Scientist: The target is a Streptomyces acyl carrier protein: MTKGQPGGSSGRAAGEEQGTMAGAVYEKLVKILDETFGVEVEMIRAEATLSALELDSLAVAELAAMVQDEFGIKMSSADVGKGSTLAEVAAVIDAKMMSVAVAGS

The starting binder is an antibody Fv, numbered sequentially along each chain: VH: EVKLEESGGGLVQPGGSMKLSCVASGIKLRRYIASWVRQSPEKGLEWVAEIRHKKRGSATHYAASVKGRFTISRDDSKSSVYLQMNNLRPEDTGIYYCTTNKFTPGRFKYWGQGTSLTVSS VL: DIVLTQSPASLAVSLGQRATISCRASESLQKYGHDLLNWFQQRPGQPPKLLIYAASTLQSGVPARFSGSGSGTDFSLNIHPMEEDDTAMYFCQQSLSYPFTFGGGTKLEIK

A model of the two together, with the target as the first chain:
């Protein structure tokens, strides 16, 4: 039985291009959580909060620092907290990357 | 209850070698950062080495004073962390603590009781 | 290397009174809105025990009479009220950058 990922990036075929950018950001975020933080891969889901992955506030700060370095963006404690879902974190990253691209010369 | 138990310390001559072991219980060590911290009257508390969780070869970091002489390693199937110490010097004398924390480097949450190393002729 | 300077080296405090221990860092310990400064207690014959992380966050299981404050380069550990069990060495430690470094310690005693 083959089950596609329902509604992960939601939208039509045209939306897949934007979902691919969000998907690429999400994939890198998953890689950081898996490889650097040692989060069990089966616990890593778009709807999971950082606290559900057992990250405390200091661990979240370290994650923000790594995201800042990985994506070349500014991350602060206002952008991500223990209550943030992985989908929300990815959306913040994507929005900041889009803002940098627009402002770029 | 989390318990870390170090062993393998003792008396050794300068230039000698020693291997310390740390056995963890009450946690799944594979999800933890492990470190060695030593303590002496002369130098106080000193971080020595760190090994990240097993994924991608378990990244390691060392204090400058031990780099090239000490090797930290882990065997998660035995719930164990090791410190291989070569070319020992008198300034390596101290109590060696095993310490672990889950996500954040340098936050030493769990500590063992320590094992004593004396490097003296 | 980040140098942590503790003061005083020794402190005697009466039961029920306030003990204050200072830690000064050679450079700012702030990263992304957090101060990466930790406090440890070491009772005689025991390993260090984590009391406070991120300058002011109380570690689970630590009594509320312990508190931490400060930011940037200047930090304090406060113990109020002082109890007999608080006789120990206290160390600050930074986790901003390798090598992670400790302060020289403060010996706290009952007056």
């Amino acid at each position: 039985m083959t089950k596609g990922q329902p509604g992960g990036s939601s939208g039509r075929a045209a939306g897949e291009e934007q979902g691919t950018m969000a998907g690429a950001v999400y994939e890198k975020l998953v890689k950081i959580l898996d490889e650097t933080f040692g989060v069990e891969v089966e616990m890593i889901r778009a709807e999971a909060t950082l606290s559900a992955l057992e990250l405390d506030s200091l661990a979240v700060a370290e994650l923000a620092a790594m995201v800042q370095d990985e994506f070349g963006i500014k991350m602060s404690s206002a952008d991500v907290g223990k209550g943030s879902t992985l989908a929300e974190v990815a959306a913040v990253i994507d929005a900041k990357m889009m803002s940098v691209a627009v402002a770029g010369s | 209850e989390v318990k870390l138990e170090e062993s393998g310390g003792g008396l050794v001559q300068p230039g000698g070698s020693m291997k310390l072991s740390c056995v963890a219980s009450g946690i799944k060590l594979r999800r933890y950062i492990a470190s060695w911290v030593r303590q002496s009257p002369e130098k106080g508390l000193e971080w020595v080495a760190e090994i990240r969780h097993k994924k991608r070869g378990s990244a390691t970091h060392y204090a400058a004073s031990v780099k090239g002489r000490f090797t930290i390693s882990r065997d998660d199937s035995k719930s164990s962390v090791y410190l291989q110490m070569n070319n020992l010097r008198p300034e390596d004398t101290g109590i060696y603590y095993c310490t672990t924390n889950k996500f954040t480097p340098g936050r030493f949450k769990y500590w063992g009781q320590g094992t004593s190393l004396t490097v003296s002729s | 290397d980040i140098v942590l300077t503790q003061s005083p080296a020794s402190l005697a405090v009466s039961l029920g009174q306030r003990a204050t221990i200072s830690c000064r860092a050679s450079e700012s310990l702030q990263k992304y809105g957090h101060d990466l400064l930790n406090w440890f207690q070491q009772r005689p014959g025991q390993p260090p025990k984590l009391l406070i992380y991120a300058a002011s966050t109380l570690q689970s299981g630590v009594p509320a009479r312990f508190s931490g404050s400060g930011s940037g380069t200047d930090f304090s550990l406060n113990i109020h009220p002082m109890e007999e069990d608080d006789t120990a060495m206290y160390f600050c430690q930074q986790s901003l950058s390798y090598p992670f470094t400790f302060g020289g310690g403060t010996k706290l005693e009952i007056k």

What is the site like?

Colleague: It covers target Asp34 to Val41, plus Glu54, Asp56, Ser57, Leu58, Ala61, Glu62 and Ala65. These helices and loops mix acidic side chains with hydrophobic ones such as Phe37 and Leu58. Every structure and outcome here is a computer prediction, not a measurement. The starting Fv has no reliable pose, and it serves as the reference until a trial improves on it.

Scientist: The first trial is VH p.Arg56Gln, in CDR-H2. What happens?

Colleague: Predicted affinity increases, and this becomes the reference. A defined pose appears, with VH Gln56 hydrogen bonding to the backbone of target Thr36. The shorter, neutral amide may fit more easily, though there is no dependable earlier pose for comparison.

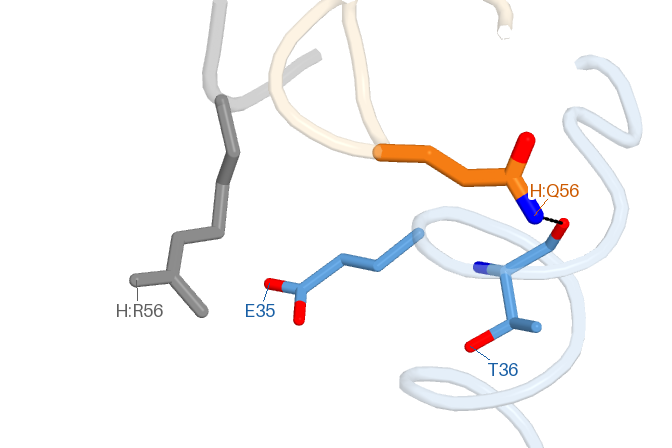
VH p.Arg56Gln near target Glu35 and Thr36, with the old binder laid onto the new pose, the old side chain gray, the new orange and target residues blue. Dashes in these pictures mark polar contacts in a single prediction; only those that persist from model to model count as bonds in the text.

Scientist: What about VH p.Gln56Ser, p.Phe103Trp and p.Arg107Tyr with VL p.His34Ile?

Colleague: That scores below the reference, and the pose becomes uncertain. In the reference's CDR-H3, Phe103 nestles against target Phe37, Val39 and Leu55, while VH Arg107 forms a salt bridge with target Asp56. Tryptophan may crowd that patch and tyrosine lacks the charge, but no replacement is tested separately.

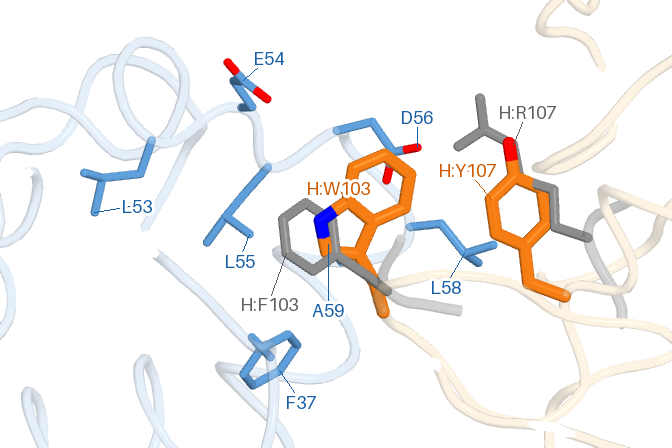
VH p.Phe103Trp and p.Arg107Tyr with target Phe37, Leu55 and Asp56.

Scientist: And VH p.Arg30Lys, p.His53Asn and p.Phe103Pro with VL p.Leu36Tyr?

Colleague: Predicted affinity is much lower, with no trustworthy placement. In the reference, VH His53 hydrogen bonds to the backbone of target Thr36, and VL Leu36, in CDR-L1, touches target Leu58. Asparagine may fall short of that backbone, and proline cannot supply the aromatic surface of VH Phe103.

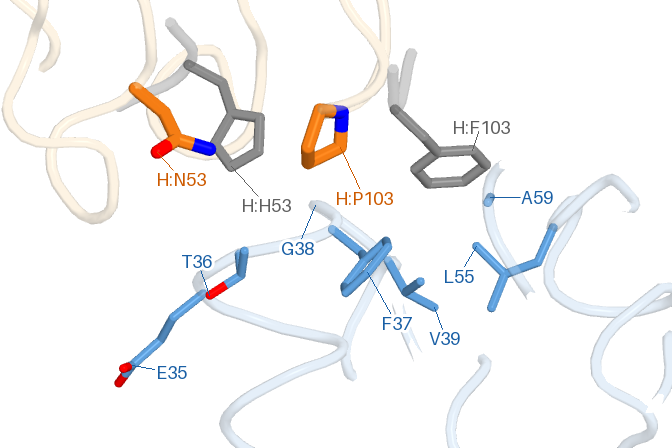
VH p.Phe103Pro and p.His53Asn with target Thr36, Phe37 and Gly38.

Scientist: How do VH p.Arg30Lys, p.His53Tyr and p.Lys55Tyr fare with VL p.Tyr32Phe?

Colleague: They are predicted to diminish binding, and leave the pose unresolved. VH Lys55, in CDR-H2, pairs with target Asp34 in the reference, while VL Tyr32, in CDR-L1, lies against target Ala61 and Ala65. Losing the charge opposite Asp34 is one plausible cost.

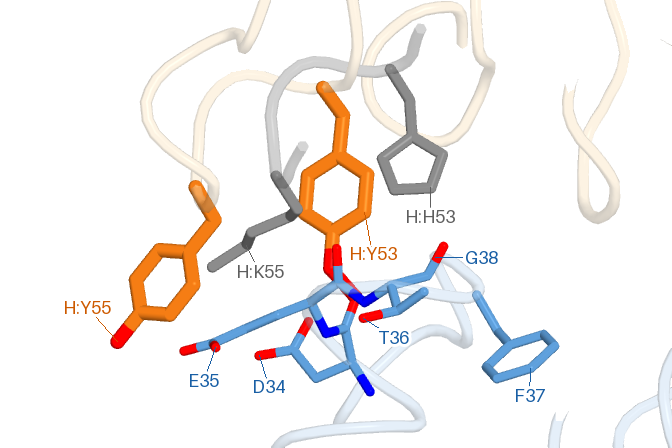
VH p.His53Tyr and p.Lys55Tyr beside target Asp34 through Gly38.

Scientist: Next is VH p.Arg30Pro, p.Arg31Lys and p.Lys55Asn with VL p.Tyr32Phe.

Colleague: Predicted affinity decreases, and no clear pose emerges. The reference's CDR-H1 arginines both pair with target Glu40, and VH Arg31 also reaches target Asp34 and the Gly38 backbone. Lysine offers fewer hydrogen bond donors, proline may bend the loop and asparagine removes a charge, so several causes are possible.

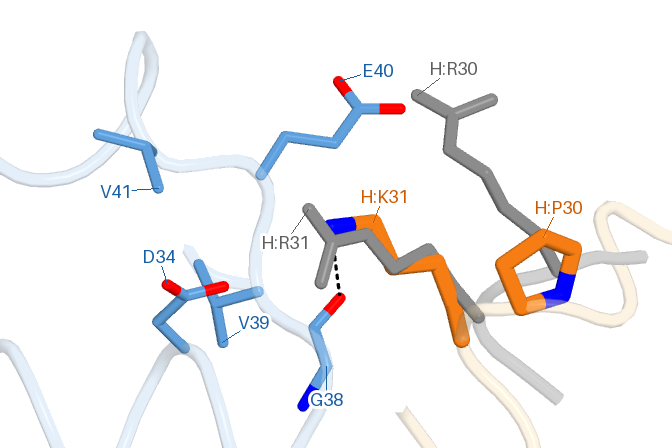
VH p.Arg31Lys and p.Arg30Pro with target Asp34, Gly38 and Glu40.

Scientist: What of VH p.Arg30Ile, p.Gln56Met and p.Phe103Tyr with VL p.Leu36Phe?

Colleague: This trial scores far below the reference and cannot be placed reliably. Isoleucine cannot keep the salt bridge to target Glu40, nor methionine the amide's hydrogen bond to target Thr36. Tyrosine also brings a hydroxyl toward target Phe37 and Val39, perhaps without a partner.

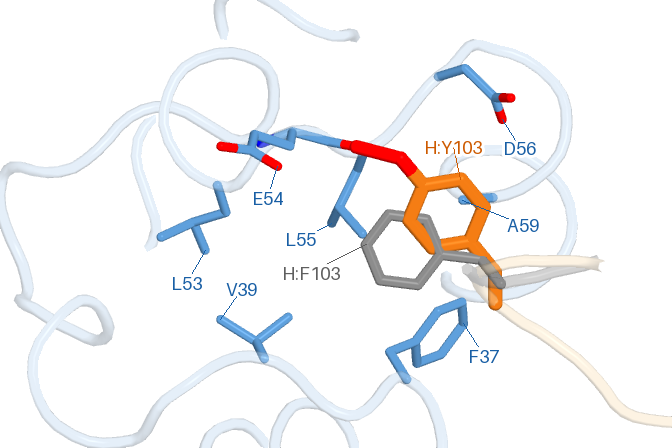
VH p.Phe103Tyr among target Phe37, Val39, Leu55 and Ala59.

Scientist: And VH p.Arg30Ile and p.Arg31Asn with VL p.Tyr32Trp and the framework replacement VL p.Tyr53Phe?

Colleague: Predicted affinity is about unchanged, so the reference stays. The arginines' salt bridges disappear, although VH Asn31 hydrogen bonds to target Glu40. VL Trp32 rests on target Glu62 and Ala65, and VL Phe53 touches target Leu58 as well as Asp56. Either the new packing compensates, or those bridges contribute little.

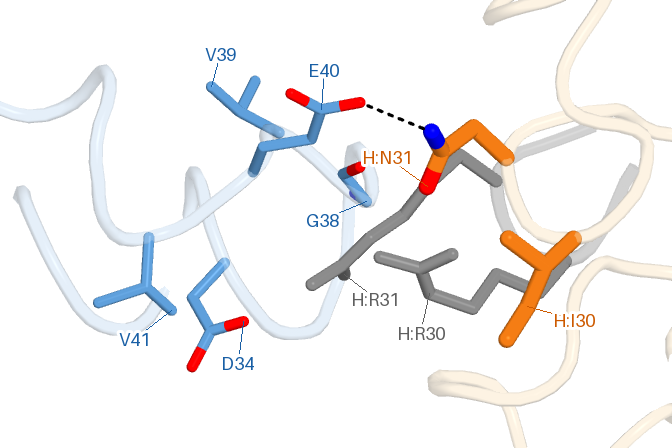
VH p.Arg31Asn and p.Arg30Ile with target Asp34, Gly38 and Glu40.

Scientist: What does VH p.Lys28Ser, in CDR-H1, do alone?

Colleague: It scores about level with the reference and is not kept. Lysine's salt bridge with target Glu40 gives way to a glancing contact. VH Arg30 and Arg31 already pair with that glutamate, which may make the lysine redundant.

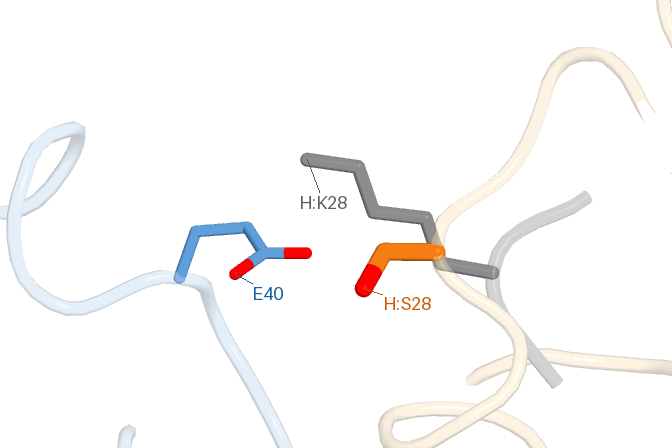
VH p.Lys28Ser beside target Glu40.

Scientist: Then come VH p.Arg52Lys, p.His53Arg and p.Thr104Pro with VL p.Ser95Gly.

Colleague: Together they are predicted to boost binding greatly, giving a new reference. VH Arg53 hydrogen bonds to the backbone of target Glu35 as well as Thr36, which histidine already reaches. Arginine's length and multiple donors plausibly suit those carbonyls. VH Pro104 keeps threonine's contact with target Leu58 and may stiffen CDR-H3. VH position 52 and VL position 95, in CDR-L3, make no lasting contact before or after.

Elsewhere, VH Phe103 trades target Glu54 and Leu55 for Glu62, VL Tyr32 gains a hydrogen bond to that glutamate, and VH Gln56 loses its backbone bond. The credit belongs to the whole set.

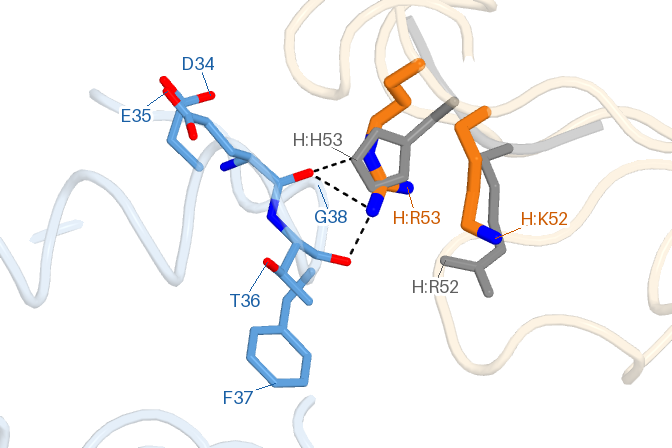
VH p.His53Arg and p.Arg52Lys with target Glu35, Thr36 and Gly38.

Scientist: How about VH p.Arg31Val and p.Arg53Tyr with VL p.Tyr32Phe and p.Leu36Glu?

Colleague: Predicted affinity decreases sharply, and the pose is in doubt. This removes the arginines that hold target Asp34 through Thr36, along with the tyrosine hydroxyl near target Glu62. It also puts a charge where leucine meets target Leu58, probably a poor match for a hydrophobic spot on an acidic surface.

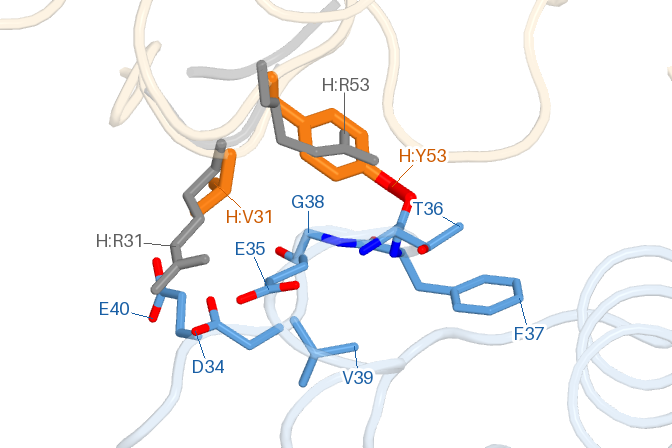
VH p.Arg53Tyr and p.Arg31Val along target Asp34 through Glu40.

Scientist: And VL p.Asp35Ser, in CDR-L1?

Colleague: Predicted affinity holds roughly steady, and the reference stands. Neither side chain consistently touches the target, so removing this negative charge seems to matter little.

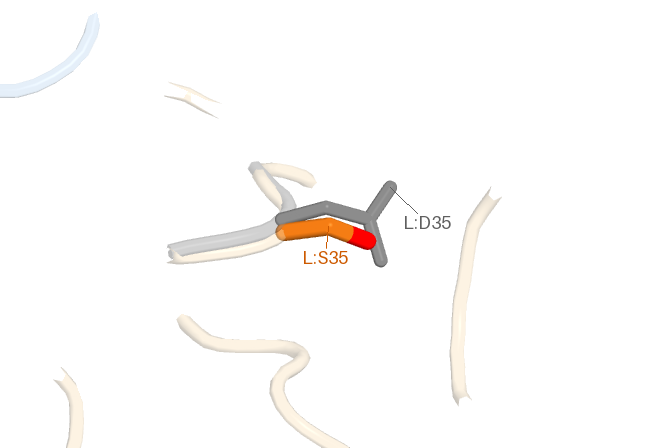
VL p.Asp35Ser, with no target residue close enough to draw.

Scientist: What follows from VH p.Arg31Asn, p.Arg53Lys and p.Gln56Tyr with VL p.Tyr32Thr?

Colleague: The design scores far below the reference and lacks a convincing pose. Lysine keeps the charge of VH Arg53 but may not span the backbone of target Glu35 and Thr36, which VH Gln56 only grazes. Threonine offers much less surface than tyrosine to target Ala61, Glu62 and Ala65. These effects cannot be separated.

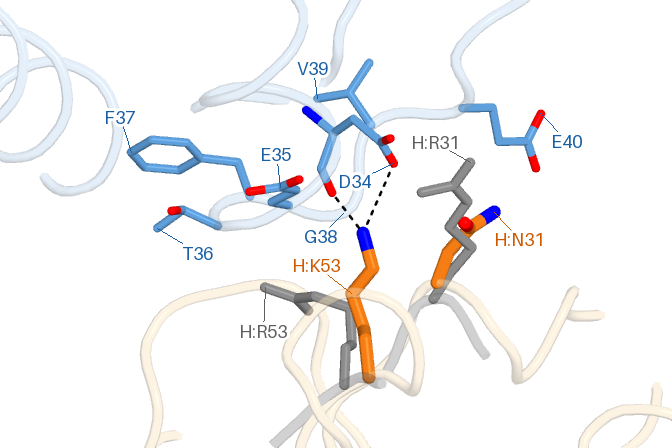
VH p.Arg53Lys and p.Arg31Asn along target Asp34 through Glu40.

Scientist: What about VH p.Phe103His by itself?

Colleague: Predicted affinity is higher, and histidine enters the reference. Phenylalanine only packs, against target Phe37, Ala59 and Glu62. Histidine still touches Phe37 and Glu62, and adds hydrogen bonds to target Glu62 and the Thr36 backbone. A compact, polar ring apparently suits this mixed environment, even though VL Tyr32 loses its own bond to target Glu62 and VH Pro104 leaves target Leu58.

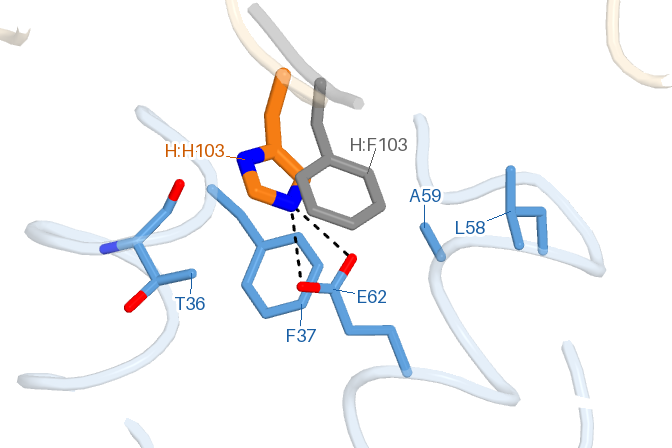
VH p.Phe103His with target Thr36, Phe37 and Glu62.

Scientist: And VH p.Arg30Tyr and p.Lys55Met with VL p.His34Trp and p.Tyr53Gly?

Colleague: They are predicted to diminish binding greatly, with no settled pose. The VH replacements remove charges facing target Glu40 and Asp34. In the reference, VL His34, in CDR-L1, hydrogen bonds to target Ser57 and leans on Leu58, where tryptophan may be too bulky. VL Tyr53 only brushes target Asp56.

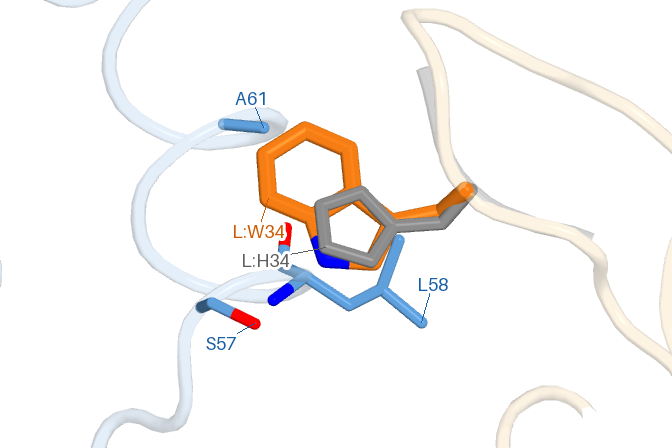
VL p.His34Trp near target Ser57, Leu58 and Ala61, with the variant laid onto the earlier pose.

Scientist: How do VH p.Tyr32Gln and p.Lys54Glu fare with VL p.Gln30Glu and p.Thr57Asp?

Colleague: This scores above the reference and takes its place. The positions lie in CDR-H1, H2, L1 and L2, respectively, and none holds a stable contact before or after. VH Arg31 and Lys102 gain packing against target Gly38, while VL His34 loses its bond to target Ser57. The contacts do not readily explain the gain.

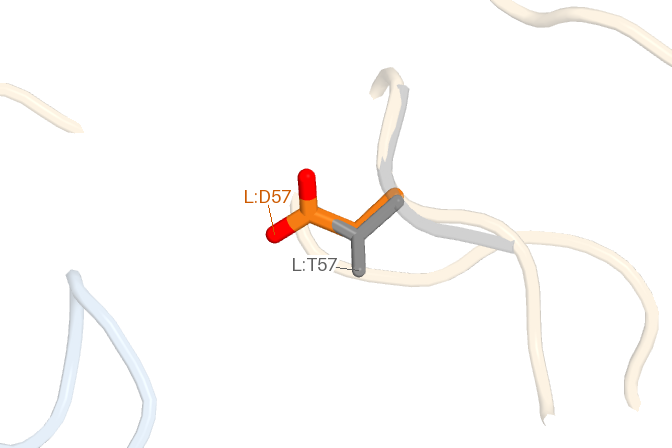
VL p.Thr57Asp, with no target residue near enough to show.

Scientist: Next is VH p.Lys28His, p.Gln56Arg and p.Arg107Ala with VL p.Tyr32Thr.

Colleague: Predicted affinity is far lower. VH Ala107 loses the salt bridge to target Asp56, and VH His28 the one to target Glu40. VL Thr32 hardly reaches the target helix that tyrosine covers from Leu58 to Ala65, while VH Arg56 still engages target Glu35. Since VH Lys28 looks dispensable alone, the Asp56 bridge and aromatic packing are likelier causes.

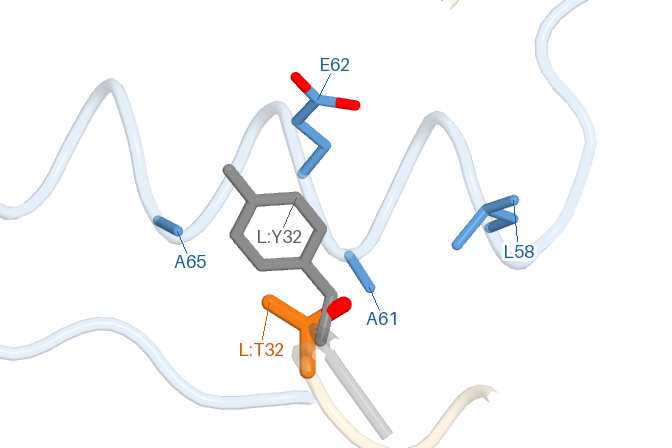
VL p.Tyr32Thr facing target Leu58, Ala61, Glu62 and Ala65.

Scientist: What of p.Lys55Asn, p.Lys102Thr, p.His103Met and p.Arg107Tyr, all in VH?

Colleague: Predicted affinity decreases steeply, leaving no credible pose. The charges pairing with target Asp34, Glu54 and Asp56 all go, and methionine cannot reproduce histidine's hydrogen bonds to target Thr36 and Glu62. The combined loss probably strips away too much polar complementarity.

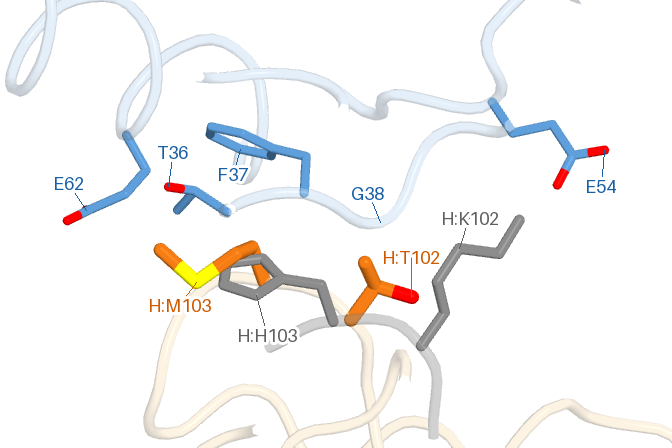
VH p.His103Met and p.Lys102Thr with target Thr36, Phe37, Glu54 and Glu62.

Scientist: And VH p.Arg53Val and p.Lys55Arg with VL p.Tyr32Pro and p.Leu36Phe?

Colleague: That scores far below the reference, and the pose shifts. VH Val53 loses the backbone bonds to target Glu35 and Thr36, VL Pro32 merely skims target Met75, and VH His103 loses its bond to target Glu62. VH Arg55 and VL Phe36 keep their target partners, Asp34 and Leu58, so valine and proline seem the likelier culprits.

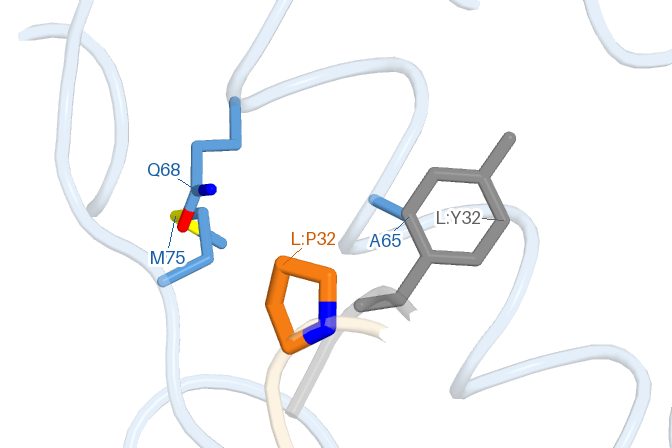
VL p.Tyr32Pro near target Ala65, Gln68 and Met75, with the old binder laid onto the new pose.

Scientist: Which design is best overall?

Colleague: The one carrying VH p.Tyr32Gln, p.Arg52Lys, p.His53Arg, p.Lys54Glu, p.Arg56Gln, p.Phe103His and p.Thr104Pro, with VL p.Gln30Glu, p.Thr57Asp and p.Ser95Gly. It scores far above the start and has a confidently predicted interface.

Its sequence is: VH: EVKLEESGGGLVQPGGSMKLSCVASGIKLRRQIASWVRQSPEKGLEWVAEIKREKQGSATHYAASVKGRFTISRDDSKSSVYLQMNNLRPEDTGIYYCTTNKHPPGRFKYWGQGTSLTVSS VL: DIVLTQSPASLAVSLGQRATISCRASESLEKYGHDLLNWFQQRPGQPPKLLIYAASDLQSGVPARFSGSGSGTDFSLNIHPMEEDDTAMYFCQQGLSYPFTFGGGTKLEIK

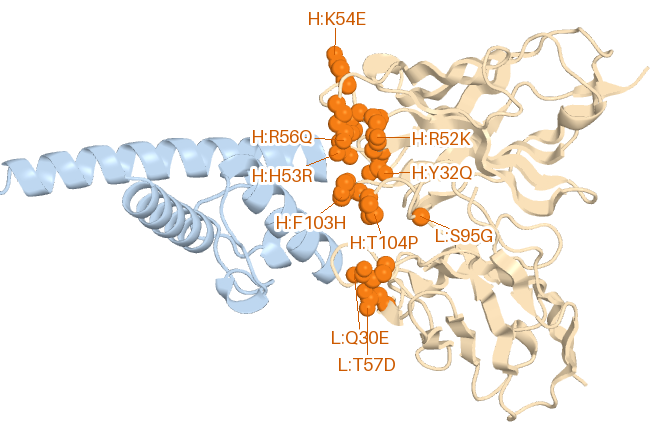
The final complex, with the target pale blue, the binder pale orange and side chains that differ from the start as orange spheres.

Scientist: So what does this target want from a binder?

Colleague: The predictions favor hydrogen bond donors along the target backbone from Asp34 to Val39, supplied by VH Arg31, Arg53, Gln56 and His103. Single replacements support glutamine at VH 56 and a small polar ring at VH 103, between target Phe37 and Glu62.

They also favor positive charges opposite particular target acids: VH Lys55 at Asp34, VH Lys102 at Glu54 and VH Arg107 at Asp56. The target helix around Leu58 appears to want an aromatic VL 32, flanked by VL His34 and hydrophobic Leu36. These preferences rest on combined replacements, so they are less certain.

Placement seems to matter more than net charge, since the bridges from VH Lys28 and Arg30 to target Glu40 can each be spared, and acids are tolerated away from the contacts. The predictions argue against dropping several of the other salt bridges together, shortening VH Arg53, enlarging or removing the ring at VH 103, or putting a small side chain at VL 32.